A phenylalanine lay on the face of a β-sheet in the target, a bacterial YopX domain-containing protein, with valines and isoleucines around it and acidic side chains on a nearby strand. A helical minibinder of 79 residues was modelled against this surface.

Target sequence: MTIRYFRRVEERINESAWLIEQKNTVTEYDEDADVGFIGGRIQFKDGSVFHFKEILIGEKRHYRFHYMDGENNLISRWDTAPHHKELKTFPYHVHLADAVKECESVTLIGILDKIETIVIDRLEDLS

Starting binder: MLTEEELKLKKLRRKAFVISAIMIANGDYDDLAKLKGYTPEEKEIFKDFFDRAINVWEGPFDPELFEELKNDISKDKKQ

Folding the sequences together gives this model.
């Protein structure tokens, strides 16, 4: 399941290869624990950059996706809302599992679809 | 060929990856102190890995930083 998902993500990125200037994708998977990680950085030909990190534990997903313009300004961010480091002292906020559920509607492939449309539109405007 | 000691270290580093992923996903960064069945030296390896894993997770993705963690997991040349 997890390895098939990683292949599917890499295939999706390759379908956008004509729009990509540089990319680096890394994966790691532990079969015994069924724990995986996929992360990457994609620079598109319009100068924008997409950063993604996703942890898979069984069927559960936890992610942080950042889409940046060519001047390194944040355009969009999608993440699961874990029990969070910005609250620094707070094991007490484990109850934020409900917030994680609210973030599960976003998929990495769905975000790649949206970014592809944005990049195509920008490149067409520059022509 | 890996020595017996190198195999033990590789298994420990793989465990650090699994533990770190679960702790990051749960947001429970104090769970290292609760681990049972590990020596203080082993827990120090887990702590070191976890602190670096948090840096990978919290910012924009840096492939070079993650490759450093992967090298620790597989001492002898991953893939």
């Amino acid at each position: 399941m997890t390895i098939r998902y990683f292949r599917r993500v890499e295939e999706r990125i390759n379908e956008s290869a004509w729009l990509i200037e540089q990319k680096n994708t890394v994966t790691e998977y532990d079969e015994d624990a069924d724990v995986g990680f996929i992360g990457g950085r994609i620079q598109f030909k319009d100068g924008s950059v997409f950063h993604f990190k996703e942890i898979l534990i069984g069927e559960k997903r936890h992610y942080r996706f950042h889409y940046m313009d060519g001047e390194n300004n944040l355009i969009s961010r999608w993440d699961t809302a874990p029990h969070h480091k910005e609250l620094k002292t707070f094991p007490y906020h484990v109850h934020l599992a409900d917030a994680v559920k609210e973030c599960e509607s976003v998929t990495l492939i769905g975000i790649l679809d949206k970014i592809e449309t944005i990049v195509i539109d920008r490149l067409e405007d520059l022509s | 060929m890996l020595t017996e000691e190198e195999l033990k270290l590789k298994k420990l580093r793989r465990k650090a990856f699994v533990i770190s992923a679960i702790m990051i996903a749960n947001g429970d960064y104090d769970d290292l102190a609760k681990l049972k069945g590990y020596t203080p030296e082993e827990k120090e390896i887990f702590k070191d890995f976890f602190d670096r894993a948090i840096n990978v997770w919290e910012g924009p993705f840096d492939p070079e930083l993650f490759e450093e963690l992967k090298n620790d997991i597989s001492k002898d040349k991953k893939q």

Each mutant was made from the best design so far, called the template, and ranked against it. All structures and rankings here reflect how a prediction saw the interface, and none was measured in a laboratory.

The first change was Trp57→Tyr, in the binder's third helix. The tryptophan lay against target Lys53, Glu54, Ile55, His62, Tyr63 and Arg64, and its backbone hydrogen-bonded to that lysine. The mutant ranked far lower and could not be placed reliably. Tyrosine's single ring probably could not span two strands as the broad indole had.

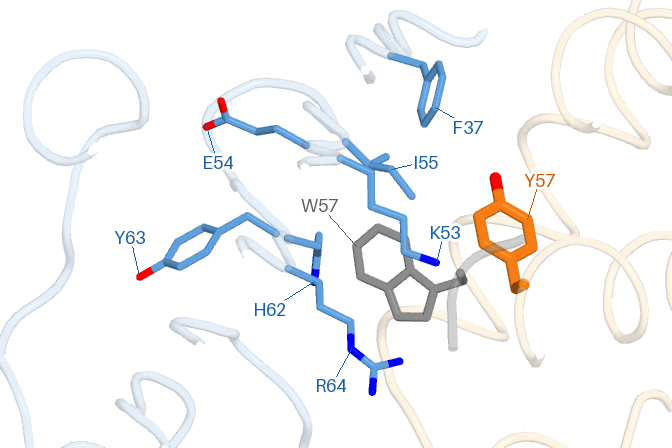
Trp57→Tyr near target Lys53, Ile55 and Arg64, with the old side chain gray, the new one orange and target residues blue. These views use one predicted model apiece and draw its polar contacts as dashes; only those that persist from model to model count as bonds in the text.

Phe61→Gln and Ile73→Leu came together. From a loop, Phe61 covered target Val26, Phe37, Gly39, Gly40 and Lys53, with a backbone hydrogen bond to His51; Ile73, in helix 4, touched target Glu28. The pair ranked far lower, with no dependable binding arrangement. Glycines leave a flat patch suited to a ring, which a flexible amide might cover poorly, although the two changes were not separated.

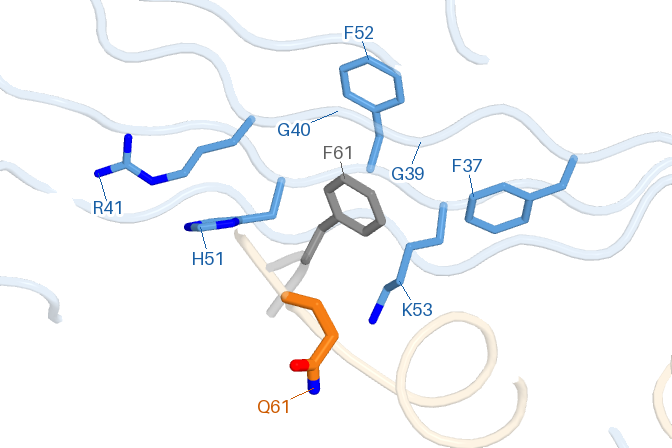
Phe61→Gln laid onto the template's pose, near target Phe37, Gly39 and Gly40.

Phe17→Trp enlarged a helix 1 ring that rested on target Glu28, Asp30, Val35 and Phe37. It ranked far lower. Tryptophan kept the other neighbours but lost Phe37, while binder Arg14 and Lys70 lost hydrogen bonds to the target backbone, and Arg14 its salt bridge to Glu28. The extra bulk may have shifted the binder along the acidic strand.

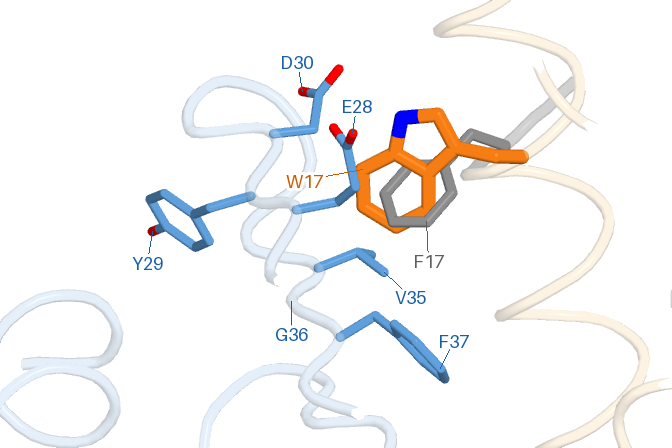
Phe17→Trp among target Glu28, Asp30, Val35 and Phe37.

In helix 4, Lys70→Ile replaced a side chain hydrogen-bonded to the backbone of target Thr27. The rank was about the same, and the template was retained. Isoleucine leaned on target Glu28, suggesting that the hydrogen bond was dispensable or that the new contact offset its loss.

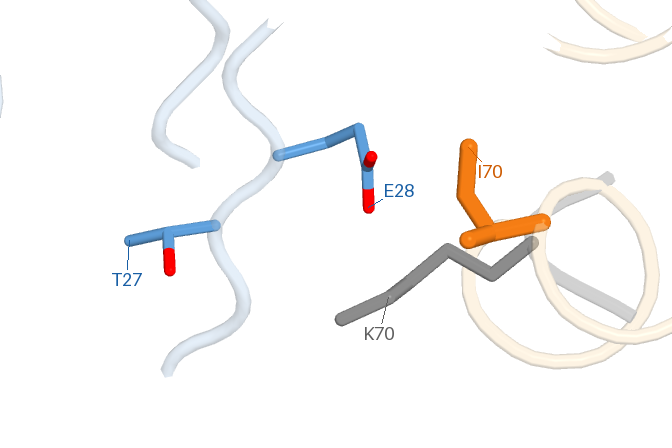
Lys70→Ile beside target Thr27 and Glu28.

Arg14→Thr altered a helix 1 residue that formed salt bridges with target Glu28 and Asp30 and a hydrogen bond to the Tyr29 backbone. This mutant ranked far lower, and its position on the target became uncertain. Short and neutral, threonine presumably lacked both the reach and the charge to complement that strand.

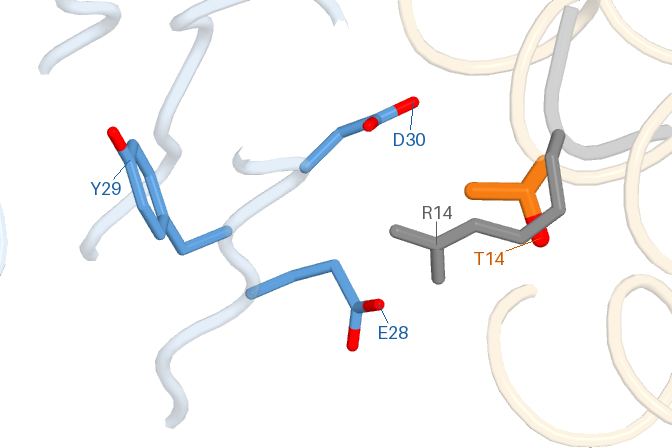
Arg14→Thr opposite target Glu28, Tyr29 and Asp30.

Farther along helix 1, Ala25→Gln lengthened a side chain that touched target His62. The result was a far lower rank. Glutamine hydrogen-bonded to His62 and reached target Ile57, but binder Arg14 and Phe17 both lost contact with target Glu28. A longer residue here may have tilted the helix, gaining a local bond at a greater cost elsewhere.

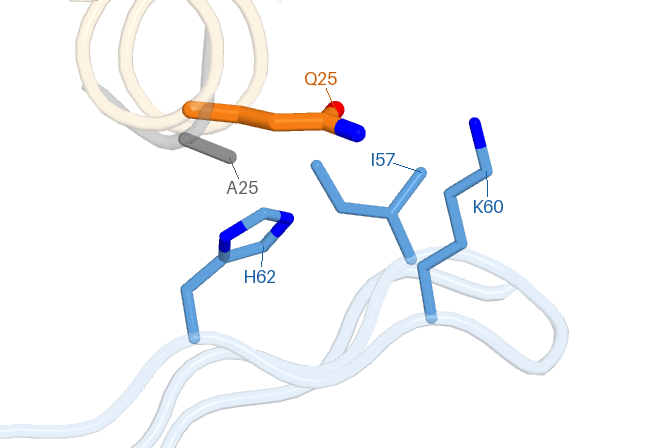
Ala25→Gln near target Ile57, Lys60 and His62.

Ala21→Gly was paired with Ile22→Leu in the same helix. The alanine grazed target Val35, Ile55 and Ile57, and the isoleucine rested against Ile57. Together they ranked far lower and gave no trustworthy placement. Glycine may have loosened the helix, or leucine's different branching may have fitted poorly.

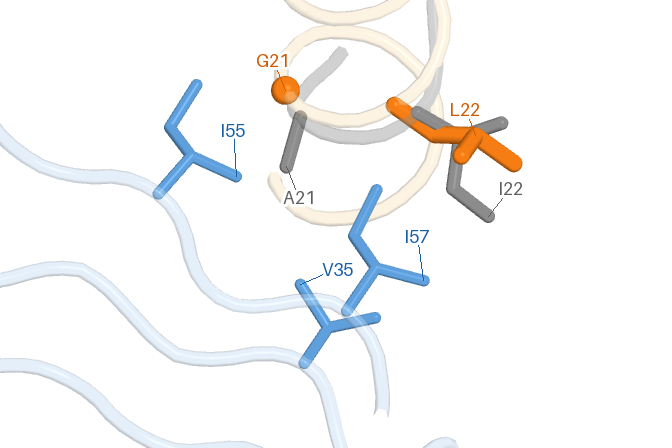
Ala21→Gly and Ile22→Leu laid onto the template's pose, near target Val35, Ile55 and Ile57.

Phe61→Leu changed only the loop residue that covered target Phe37, Gly39, Gly40 and their neighbours. It ranked lower. Leucine touched just target His51, and binder Pro63 lost contact with target Asn24. Hydrophobicity alone was apparently insufficient where a flat ring had lain.

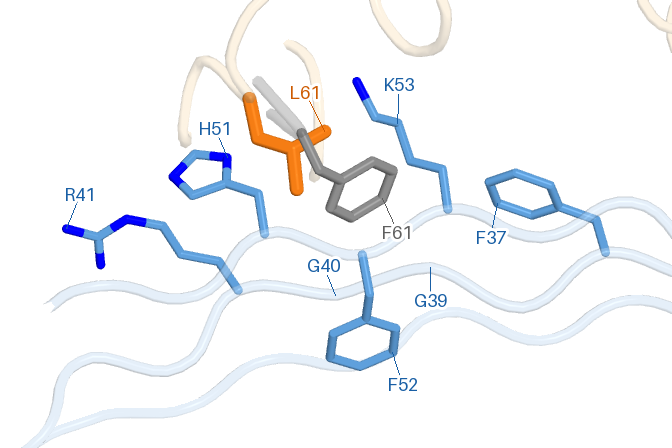
Phe61→Leu near target Gly39, Gly40 and His51.

The next mutant combined Phe17→Ala with Phe66→Trp. Both original rings met target Phe37, with Phe17 also lying on the acidic strand and Phe66, in helix 4, on target Val26. It ranked far lower, and no clear complex emerged. A cavity at binder position 17, crowding at 66, or both could have been responsible.

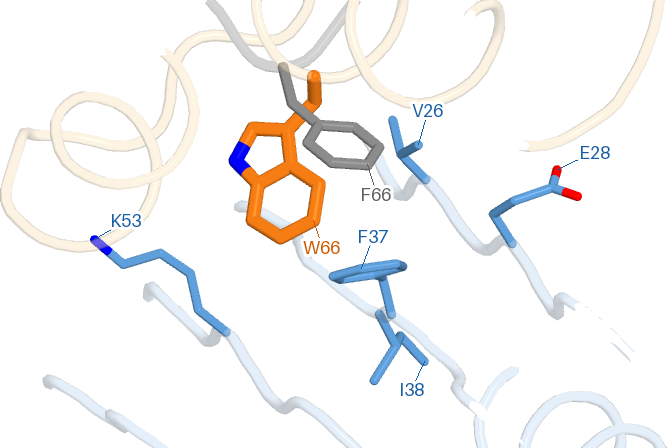
Phe66→Trp near target Val26, Glu28 and Phe37.

Gly59→Tyr and Phe61→His both fell in the loop, where Gly59 made a backbone hydrogen bond to target Lys53 and Phe61 covered the target's glycine patch. The rank was far lower, with the docking unresolved. Tyrosine might have restricted the loop's shape, and histidine, though flat, is more polar than phenylalanine; neither effect was isolated.

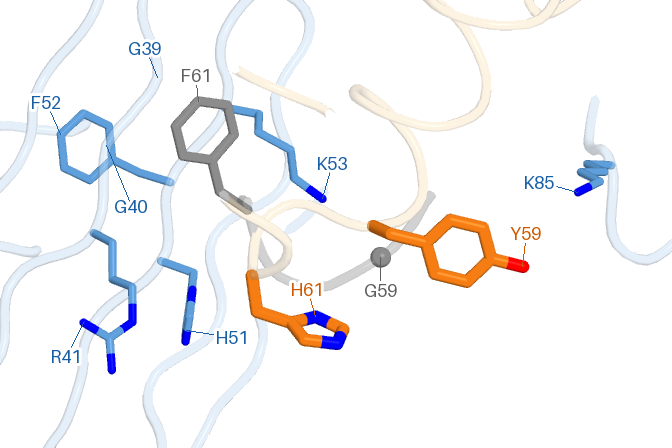
Gly59→Tyr and Phe61→His laid onto the template's pose, near target Gly40, His51 and Lys53.

In helix 1, Phe17→Lys replaced the ring beside target Val35 and Phe37, while Ala25→His replaced the methyl group beside target His62. This combination ranked far lower and had no convincing position. Lysine may have brought charge onto a nonpolar patch, and histidine may have been too bulky, as glutamine had seemed to be.

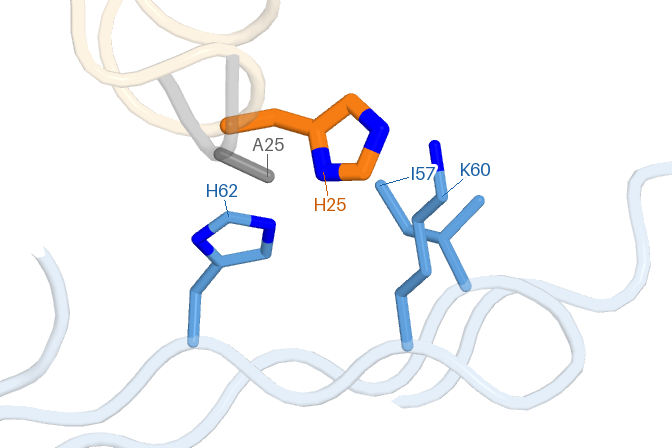
Ala25→His beside target Ile57, Lys60 and His62.

Ile24→Val shortened a helix 1 contact with target Ile55, and the accompanying Gly27→Glu changed a loop residue with no regular target partner. The mutant ranked far lower. Valine only brushed Ile55, the glutamate met target Pro82, and binder Trp57 lost target Glu54 and His62. Looser packing around the tryptophan was a plausible cause, arising from either change.

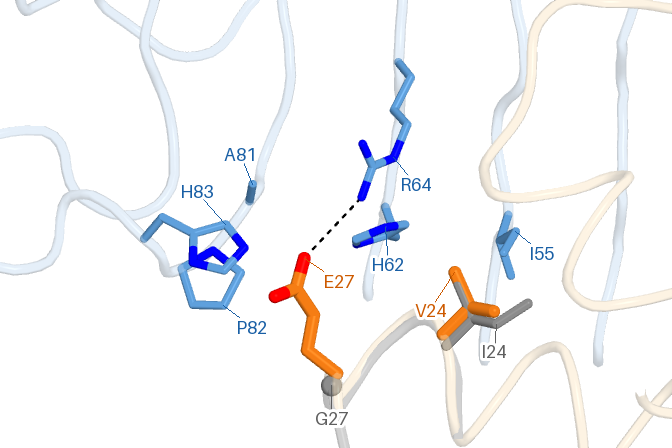
Ile24→Val and Gly27→Glu near target Ile55, His62 and Pro82.

Ala53→Phe and Ile54→Lys changed adjacent helix 3 residues, neither in consistent contact with the target. The pair ranked higher and became the template. The new phenylalanine reached target Phe37 and Ile55, and binder Ala21 settled against Ile55, although binder Glu58 lost its salt bridge to target Arg64. The ring probably filled a hydrophobic gap. The lysine made no lasting target contact, but a contribution from it could not be excluded.

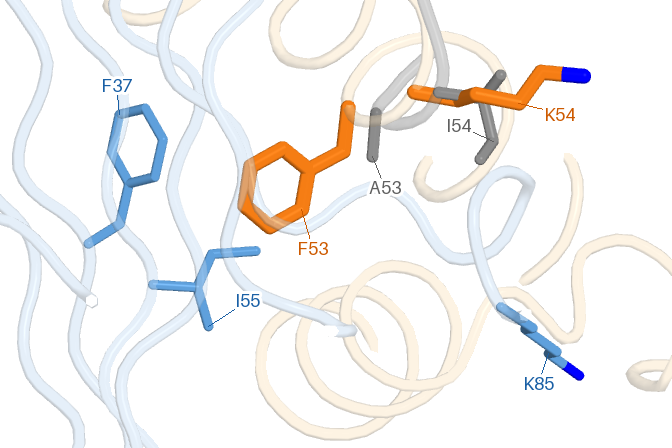
Ala53→Phe and Ile54→Lys with target Phe37, Ile55 and Lys85.

Ser74→Asn altered a loop residue that had no persistent contact with the target. The rank hardly moved, and the change was not kept. Asparagine skimmed target Glu28, while binder Arg14 lost its bonds to target Glu28 and Tyr29. Those particular bonds thus seemed dispensable here, a caution against blaming earlier falls on their loss alone.

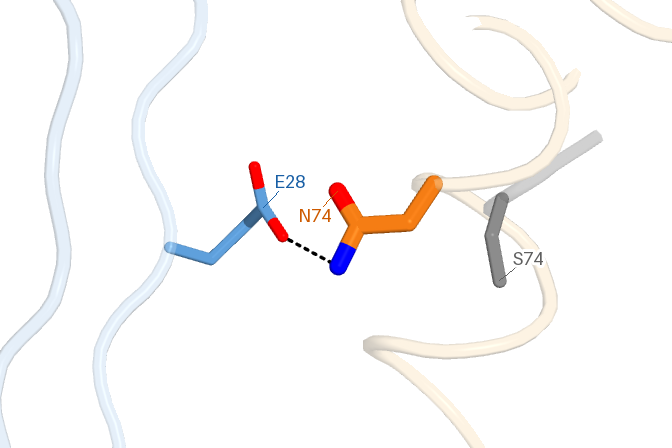
Ser74→Asn near target Glu28.

Phe66→Ala removed a helix 4 ring that, in this template, touched target Val26, Glu28 and Phe37. It ranked higher and was carried forward. Alanine kept only Val26, but binder Lys70 gained contact with that valine and a salt bridge to target Glu28, and binder Phe61 reached target Arg41. With binder Phe53 now covering target Phe37, the old ring may have been redundant, and its removal may have let helix 4 sit closer.

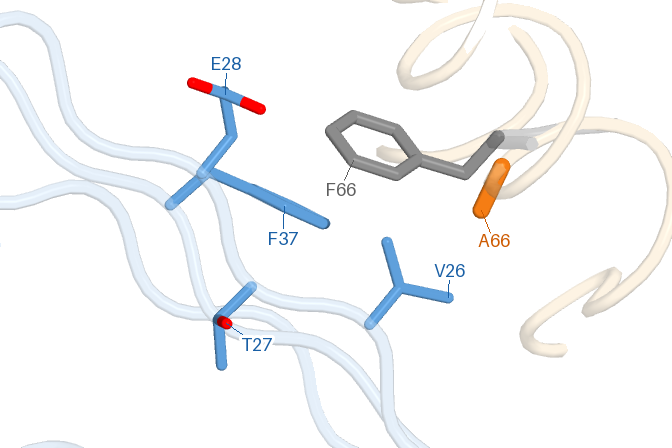
Phe66→Ala over target Val26, Glu28 and Phe37.

Val18→Ala came with Pro63→Phe. The valine, in helix 1, touched target Asp30 and Ala33, and the proline, in helix 4, touched target Asn24. The mutant ranked about level with the template, which stayed. Alanine met target Val35 and phenylalanine spread over target Asn24, Thr25 and Val26, while binder Arg14 lost its salt bridge to Asp30. Gains and losses may have cancelled.

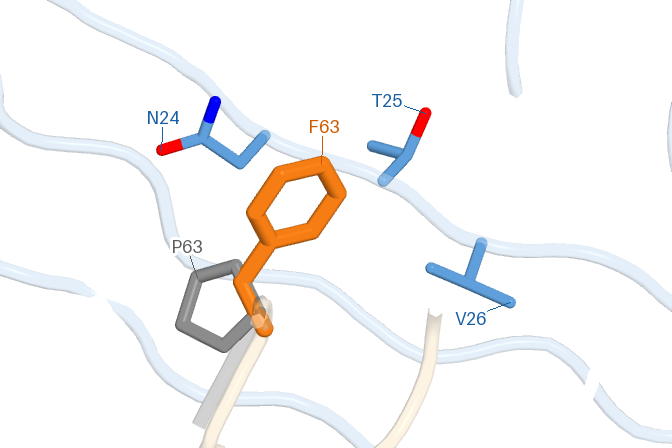
Pro63→Phe along target Asn24, Thr25 and Val26.

Ala25→Gly took away the methyl group lying against target His62. The ranking was essentially unchanged, so alanine remained. Glycine made a backbone hydrogen bond to His62, and binder Arg14 again lost its bridge to target Asp30. The position appeared to tolerate shrinking better than growth.

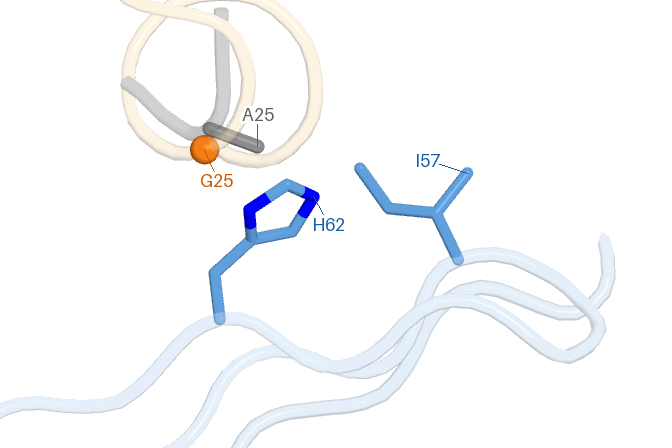
Ala25→Gly beside target Ile57 and His62.

The best design carried Ala53→Phe, Ile54→Lys and Phe66→Ala. It ranked far higher than the starting binder, and its interface was predicted with confidence.

Final binder: MLTEEELKLKKLRRKAFVISAIMIANGDYDDLAKLKGYTPEEKEIFKDFFDRFKNVWEGPFDPELAEELKNDISKDKKQ

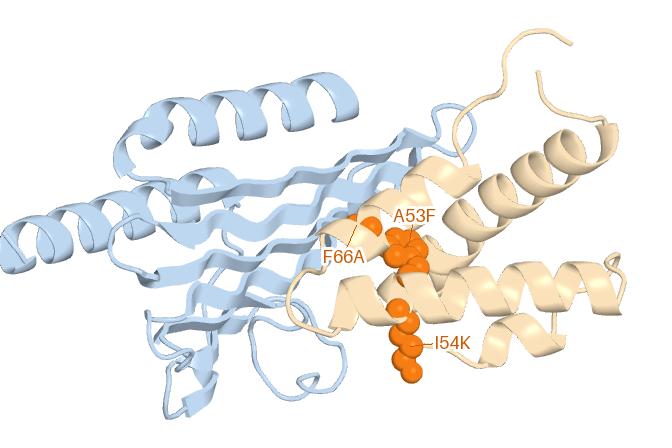
The final complex, with the target pale blue, the binder pale orange and side chains that differ from the start as orange spheres.

For this target, the predictions favored aromatic side chains fitted closely to the sheet: binder Phe17 against target Val35 and Phe37, Trp57 across the strands bearing target Lys53 and His62, and Phe61 over target Gly39 and Gly40. Binder Phe53, tested only alongside Lys54, extended this cover between target Phe37 and Ile55. Around these rings, the preferred designs kept binder Arg14 facing the acidic strand and backbone hydrogen bonds to target His51 and Lys53.

Small residues were favored at binder position 25 and, once Phe53 was present, at 66, whereas positions 18, 63, 70 and 74 tolerated the changes tried. The predictions argued against resizing or replacing the rings at 17, 57 and 61, exchanging Arg14 for a short neutral residue, or adding bulk at 25, even when it supplied a new hydrogen bond.